The target is a Rieske domain-containing protein from Bacteroidota: MRQTLRIITVWFTVSVFFWACDKDNYRVIPYVDVYLTVNLNIVNELMVPGNSVAFGGQGYGGIIIYCVEAGNLYYAYDGACTHEISTTCRVKNEGVLGTCPCCGSQIILMGEAYPSKGPATFPLQQYNTSVAGNMLRIYN

The starting antibody Fv, with VH and VL each numbered sequentially: VH: QVQLVQSGAEVKKPGASVKVSCKAFGYTSTNYLMHWVRQAPGQGLEWVGWIYFPSGHTRYAQKFQGRVTMTRDTSISTAYMELSRLRSDDTAVYYCARGRGKHHHRMDSWGQGTMVTVSS VL: DIQMTQSPSSVSASVGDRVTIACQASQYIFILVNWYQQRPGKAPQLLIYAANRLHSGVPSRFSGSGSGTDFTLTINSLQPEDFATYYCQQYLNLPFTFGGGTKLEIK

This is the structural model for those sequences.
Amino acid sequence: MRQTLRIITVWFTVSVFFWACDKDNYRVIPYVDVYLTVNLNIVNELMVPGNSVAFGGQGYGGIIIYCVEAGNLYYAYDGACTHEISTTCRVKNEGVLGTCPCCGSQIILMGEAYPSKGPATFPLQQYNTSVAGNMLRIYN
Amino acid sequence: QVQLVQSGAEVKKPGASVKVSCKAFGYTSTNYLMHWVRQAPGQGLEWVGWIYFPSGHTRYAQKFQGRVTMTRDTSISTAYMELSRLRSDDTAVYYCARGRGKHHHRMDSWGQGTMVTVSS
Amino acid sequence: DIQMTQSPSSVSASVGDRVTIACQASQYIFILVNWYQQRPGKAPQLLIYAANRLHSGVPSRFSGSGSGTDFTLTINSLQPEDFATYYCQQYLNLPFTFGGGTKLEIK
């Protein structure tokens, strides 16, 4: 067991070095094409900093959008849990906090969306965002 | 790697304005926040504000609201911070800082700093 | 504003020592803390983000821990280049705020 843990630790350390040149570009859920457009005049919840909104029908496990700066800066994530990987184990958002109902992992829906409480250890899949006028676009 | 190169040191009198520039080299994406952080001599770090490079939208710490203006020129990958009605307690090193990619709040690239001295 | 209270304000230590620096937020901030190192006359450099994630290129002797309001930066087996000032920073709410700093000096 100690030898196995040492080998795993060394492997993760080496893997992190290789990925440092390609910073945070890996994926643990299946790839899907994402193109979602949100009218911010209609989805008023996204005009309140600290709010989050979930959308079904896009992404592997839906899309969660978090408002950092109304009308300007948003984070977008796939709703699929990175421990219970399925289209049905979707993170339940409540402001900046996300919770997987299947495994109980807690995720902070800010920046990279790292878990604050396991068992999940990988962050949520993050998507690109851009705002033009009142239209928010989420894409990969 | 992103490099942030700032304009040179400035000496100003009270009541004047200063405009500091920060040019990004090496990474061509414009989707980032540029933060400005200052440090008075012998003191800690203080966040001044940010500019979202694509839109030019800004947020300022309240103590600078009304005196600071942040702008950018996307064609030359350069951000600017202008501070007006300078006081002696504005004497500080002013840093620009940014994250990469989707990591806007992680200040992982910093300029070398610009010393602004305000004295009579 | 969220206040970040750092302790100690300074610490003297020898090469090879283990040092622990504490940071306390005035309200619950989850894991939304960055740690920076600033060597004399240099710009700050990111060490840790999301409370415990090492930034690319940071030596493994650095580690972060904590959640909620209480956070810790630990440096194992100090090296000569580690003598610097360390800052925590919250990024939950604007304005972003830094701790007062901890100056790590050679004994």

The structures and binding effects described here are computed predictions, not laboratory measurements.

What happens with F to Y at position 30 of VL, where the phenylalanine in CDR-L1 rests against target V96 and I108?

Predicted binding is improved, and this variant becomes the parent sequence, the running best on which further edits are made. The tyrosine covers the same target residues. Elsewhere, VH H105 gains a hydrogen bond to target Y75, and VH H57 stops packing against target E69. The added hydroxyl has no evident partner, so the local contacts do not explain the gain.

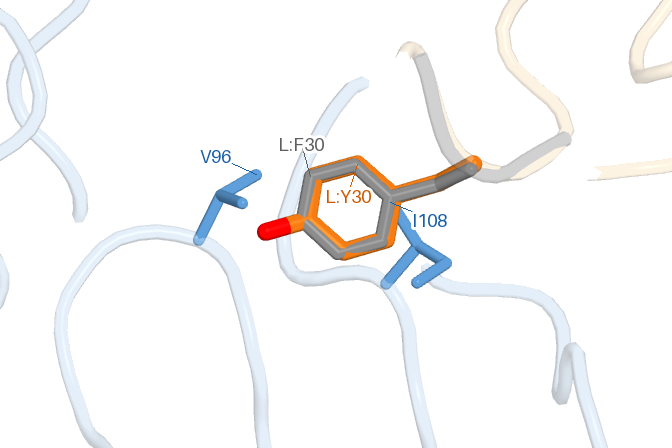
VL F to Y at position 30 beside target V96 and I108, with the old side chain gray, the new one orange and target residues blue. Dashes in these pictures mark polar contacts in a single prediction; some don't hold up in repeat predictions, and the text doesn't count them.

How does H to N at position 103 of VH fare, given that this CDR-H3 histidine touches and hydrogen-bonds to target E112?

It comes out ahead in the prediction and joins the parent sequence. The asparagine hydrogen-bonds to target Y75 as well as E112 and fits against G111 and E112. The backbone of VH H104 also gains a bond to target Y75, while VH R106 loses its packing against target E112. A compact amide probably suits the space between the target's loop and strand better than a ring does.

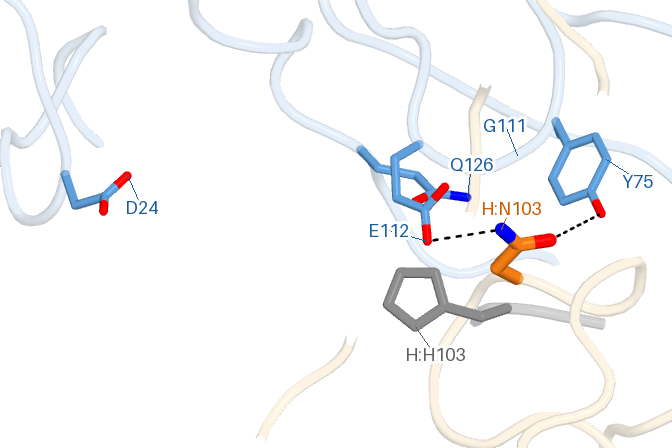
VH H to N at position 103, with target D24, Y75, G111, E112 and Q126.

VH R106, in CDR-H3, forms a salt bridge with target E112. What does R to K at position 106 do?

The variant is predicted to bind more tightly, and the edit is kept. Lysine preserves the salt bridge as the pose shifts, bringing VH H57 against target E69 and costing VL Y49 its hydrogen bond to target Y114. Since either side chain supplies the positive charge, the benefit may lie in how the whole antibody settles.

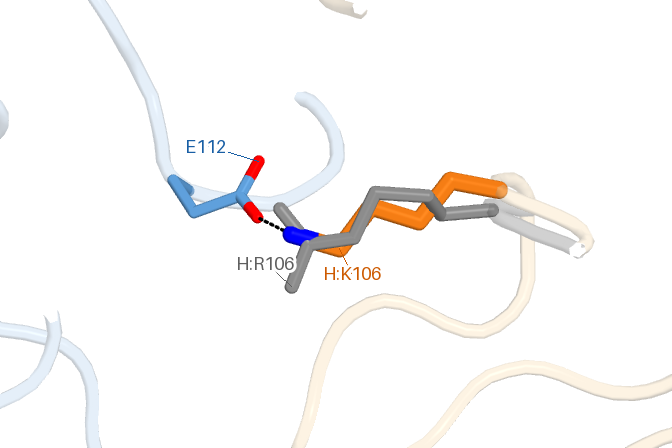
VH R to K at position 106, next to target E112.

What about K to W at position 102 of VH, whose CDR-H3 lysine lies along target Q126, Y127 and N128, with a backbone hydrogen bond to Q126?

Predicted binding is greatly reduced, so the lysine stays. The variant cannot be placed reliably on the target, leaving no new contacts to read. A rigid, bulky indole may be unable to follow the path of the slender lysine.

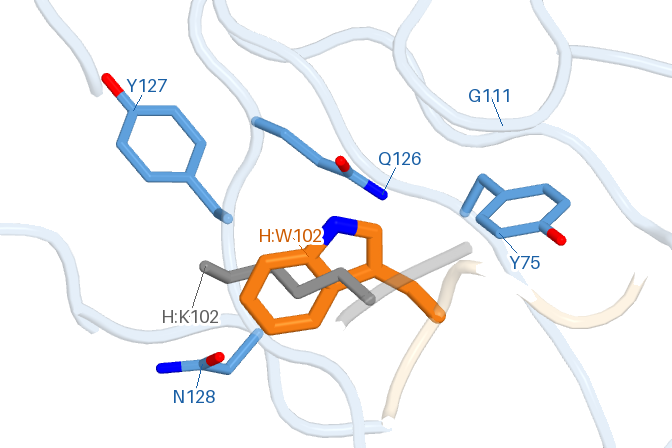
VH K to W at position 102, laid onto the parent's pose, with target Y75, G111, Q126, Y127 and N128.

In CDR-L2, VL R53 leans on target Y114. What follows from R to L at position 53?

This variant falls far behind in the prediction and is set aside. Its bound position is uncertain, so any explanation is tentative. Arginine can lay its flat, charged end against an aromatic ring, and the shorter, branched leucine may be a poor substitute.

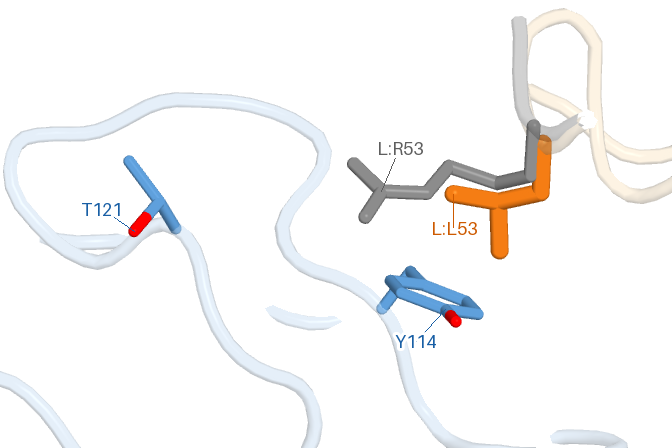
VL R to L at position 53, overlaid on the parent's pose, with target Y114 and T121.

What is the effect of S to L at position 55 of VH, where the CDR-H2 serine hydrogen-bonds to target N72?

The variant is predicted to bind more weakly, and serine is retained. Leucine only grazes target G71, N72 and V131. Nearby, VH H57 trades its hydrogen bond to target E69 for one to N72, and VH W50 and Y52 lose their packing against target E69 and L73, respectively. A larger, nonpolar side chain seems to unsettle this polar spot.

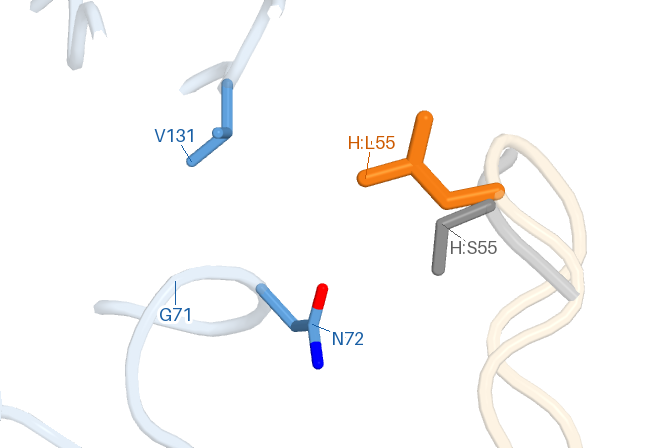
VH S to L at position 55, with target G71, N72 and V131.

How does K to D at position 102 of VH compare, replacing the lysine that runs along target Q126, Y127 and N128?

Predicted binding drops sharply, and the parent sequence is unaltered. No dependable pose emerges. Aspartate is short and would bring negative charge near target E112. Together with the tryptophan trial, this suggests that lysine's flexible reach, its positive charge or both matter here.

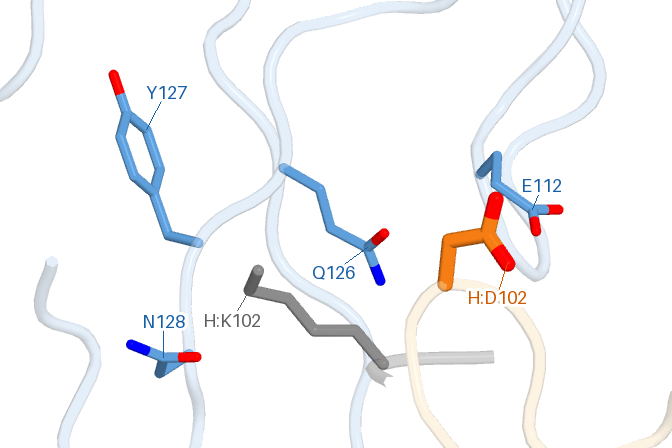
VH K to D at position 102, placed on the parent's pose, with target E112, Q126, Y127 and N128.

VL Y91, in CDR-L3, sits against target M110. What comes of Y to R at position 91?

The variant is predicted to bind much more weakly and is dropped. The modelled complex is too uncertain to assign contacts. Methionine pairs well with aromatic rings, so the likely cost is the exchange of such a partner for a charged group beside a nonpolar patch.

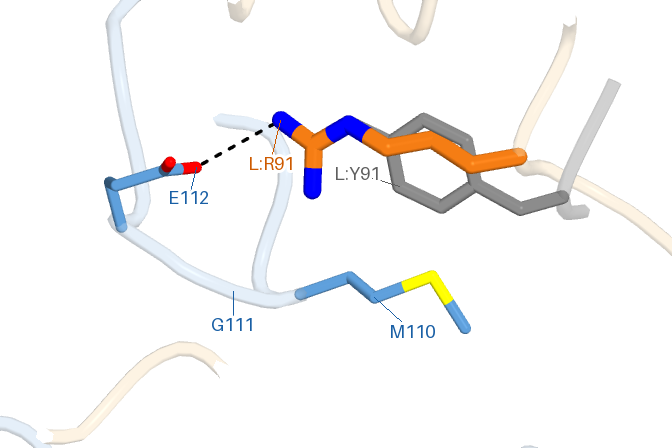
VL Y to R at position 91, with target M110, G111 and E112.

What does L to W at position 54 of VL do, at a CDR-L2 site with no consistent target contact?

Predicted binding is essentially unchanged, and the parent sequence keeps its leucine. Tryptophan finds no lasting contact either. VL Y49 gains a hydrogen bond to target Y114 and VL A50 packs against the same residue, without a clear net benefit. The extra bulk probably lies outside the interface.

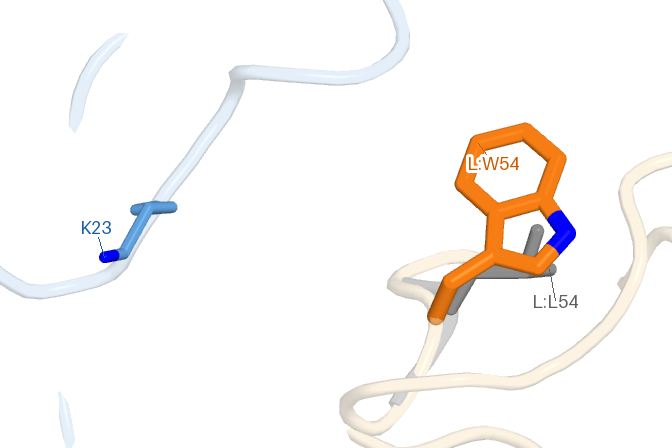
VL L to W at position 54, with target K23.

And S to Q at position 55 of VH, in place of the serine that hydrogen-bonds to target N72?

It comes out behind in the prediction and is not carried forward. Glutamine bonds instead to the backbone of target V131, and VH H57 no longer packs against target E69. With both leucine and glutamine trailing serine, small size appears to matter here, and polarity alone is not enough.

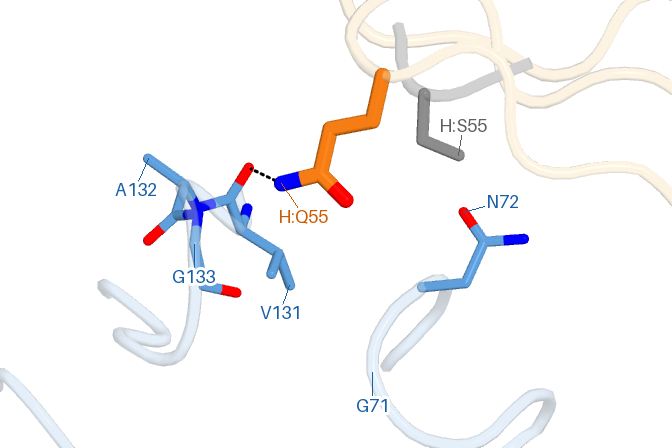
VH S to Q at position 55, with target G71, N72, V131, A132 and G133.

VH L33, in CDR-H1, touches target L73. How does L to W at position 33 turn out?

The prediction puts it about level with the parent sequence, which stays as it is. Tryptophan still meets target L73. VH W50 gains contact with that leucine, and VH H57 and H104 gain hydrogen bonds to target N72 and Y75, respectively. However, VH W50 loses its packing against target E69, as does VH Y52 against target N72 and L73. The gains and losses plausibly cancel.

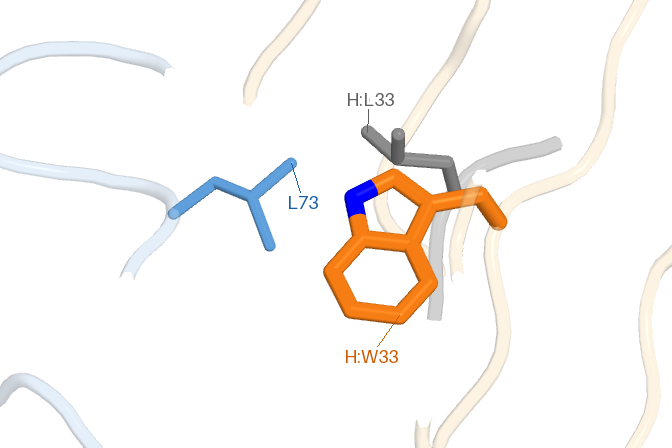
VH L to W at position 33, beside target L73.

What happens with A to L at position 50 of VL, where the CDR-L2 alanine just brushes target Y114?

Predicted binding is much reduced, so alanine remains. No trustworthy arrangement of the complex is found. Light contact need not mean spare room: VL Y49 and R53 already sit against target Y114, and leucine may crowd them.

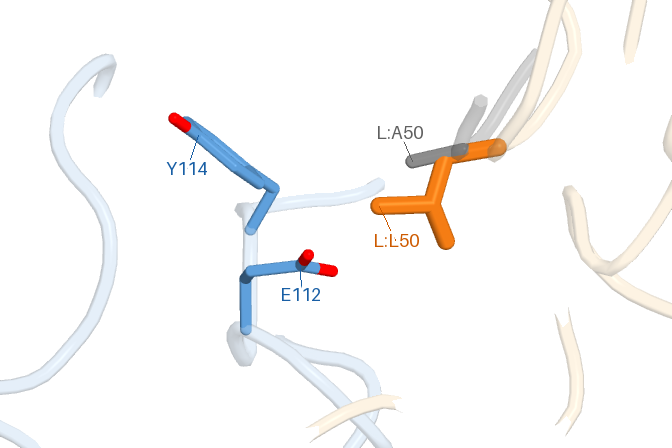
VL A to L at position 50, with target E112 and Y114.

VH H57, in CDR-H2, lies against target E69 and N72 and hydrogen-bonds to E69. What does H to L at position 57 bring?

This variant is predicted to bind more weakly and is left behind. Leucine still touches target N72 but loses E69. The hydrogen bonds from VH S55 to target N72 and from VH N103 to target E112 also disappear, as does the contact of VH H105 with target V68. A side chain unable to hydrogen-bond is probably a poor match for this polar surface.

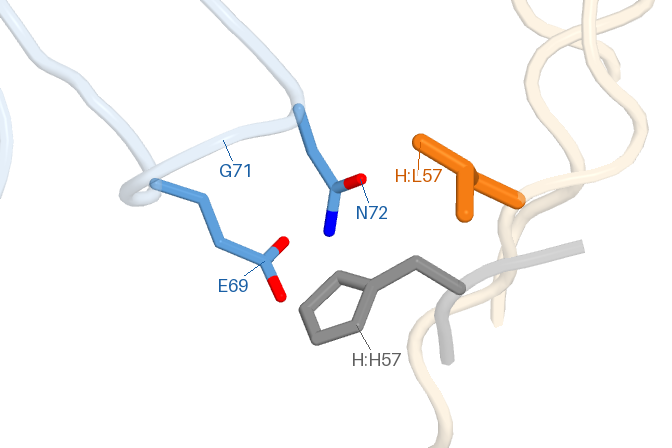
VH H to L at position 57, with target E69, G71 and N72.

What about H to S at position 105 of VH, whose CDR-H3 histidine nestles against target V68, Y75 and M110 and hydrogen-bonds to Y75?

Predicted binding is reduced, and histidine is kept. Serine scarcely reaches target Y75, while VH W50 and Y52 lose their packing against target E69 and L73, respectively. The ring likely provides both filling and a well-placed polar group, which a short hydroxyl side chain cannot match.

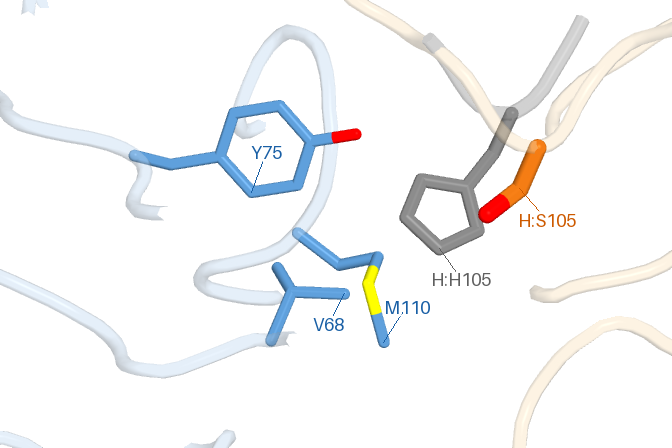
VH H to S at position 105, with target V68, Y75 and M110.

How does Y to M at position 30 of VL fare, replacing the tyrosine that covers target V96 and I108?

It lands far behind in the prediction, so tyrosine stays. Methionine touches the same residues, though VL I31 loses contact with target Y114 and VH W50 with target E69. These changes do not readily explain so large a drop. A broad, rigid ring may cover the patch better than a flexible chain.

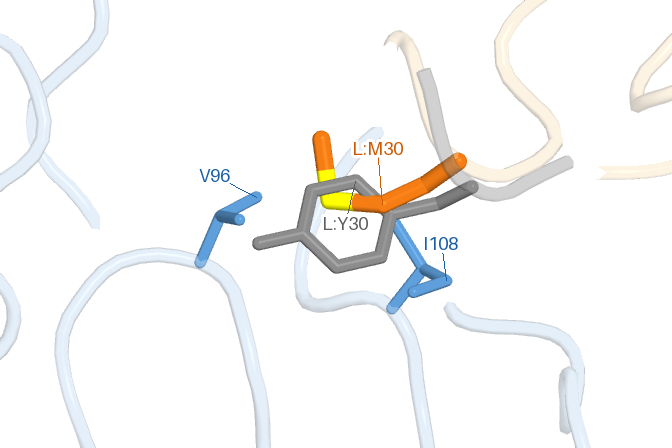
VL Y to M at position 30, with target V96 and I108.

VH N103 fits against target G111 and E112 and hydrogen-bonds to Y75 and E112. What follows from N to W at position 103?

The variant is predicted to bind far more weakly, and asparagine is retained. Its placement on the target is unresolved. The predicted order at this position, asparagine ahead of histidine and tryptophan far behind asparagine, suggests a confined, polar site.

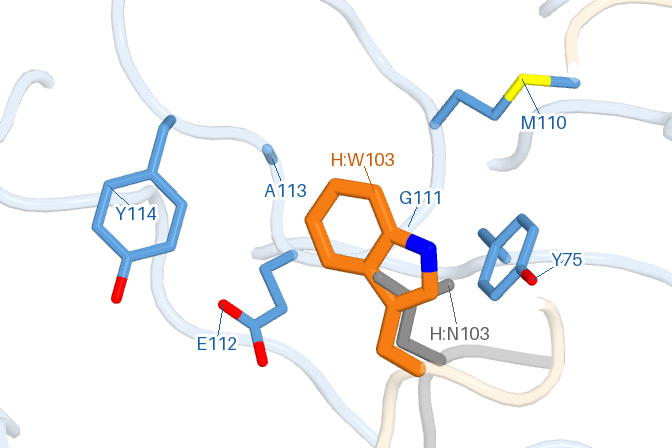
VH N to W at position 103, with target Y75, M110, G111, E112, A113 and Y114.

What is the effect of R to S at position 59 of VH, where the CDR-H2 arginine lies against target E69 and forms a salt bridge with it?

Predicted binding is improved, and the edit enters the parent sequence. Serine hydrogen-bonds to target E69, and the pose shifts. VH W50 gains a hydrogen bond to target E69 and contact with L73, while VH Y52 leaves target L73 and bonds to the backbone of V131. The bonds from VH S55 to target N72 and from VH H57 to target E69 are lost. The smaller residue may let CDR-H2 reseat in a way that outweighs the salt bridge.

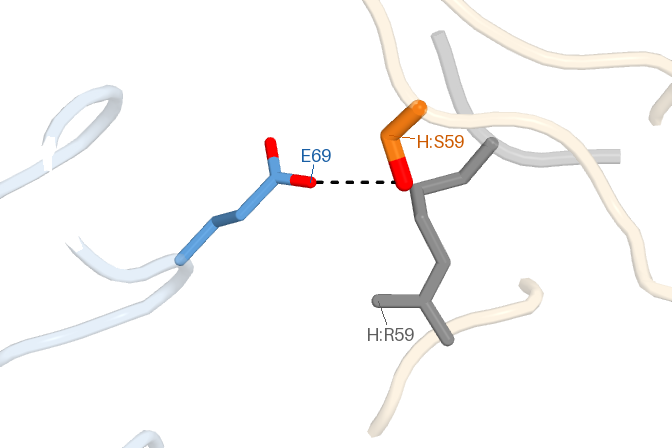
VH R to S at position 59, beside target E69.

Which design stands highest overall?

It carries F to Y at position 30 of VL and, in VH, R to S at position 59, H to N at position 103 and R to K at position 106. It is predicted to bind far more tightly than the starting antibody, and its interface is modelled with confidence.

Its sequence is: VH: QVQLVQSGAEVKKPGASVKVSCKAFGYTSTNYLMHWVRQAPGQGLEWVGWIYFPSGHTSYAQKFQGRVTMTRDTSISTAYMELSRLRSDDTAVYYCARGRGKNHHKMDSWGQGTMVTVSS VL: DIQMTQSPSSVSASVGDRVTIACQASQYIYILVNWYQQRPGKAPQLLIYAANRLHSGVPSRFSGSGSGTDFTLTINSLQPEDFATYYCQQYLNLPFTFGGGTKLEIK

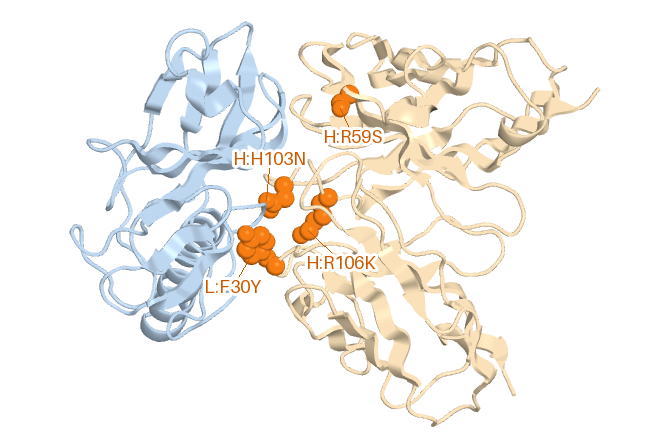
The whole final complex, with the target pale blue, the binder pale orange and the side chains that differ from the start as orange spheres.

What does this target want from a binder?

The predictions favor a closely fitted, polar CDR-H3. That means lysine at VH 102 along target Q126 to N128, a compact asparagine at VH 103 by target G111 and E112, histidine at VH 105 against target Y75 and M110, and lysine at VH 106 paired with target E112.

On the VL side, they favor aromatic cover for nonpolar residues, with VL Y30 on target V96 and I108 and VL Y91 on target M110. Beside target Y114, they prefer arginine at VL 53 and a small alanine at VL 50. Near target E69 and N72, they prefer modestly sized polar side chains: serine at VH 55 and 59 and histidine at VH 57.

The predictions argue against added bulk at VH 55, 102 and 103 and VL 50, negative charge at VH 102, leucine at VH 57 or VL 53, and loss of the rings at VH 105 and VL 30 and 91. Tryptophan at VH 33 or VL 54 is tolerated but brings no clear predicted gain.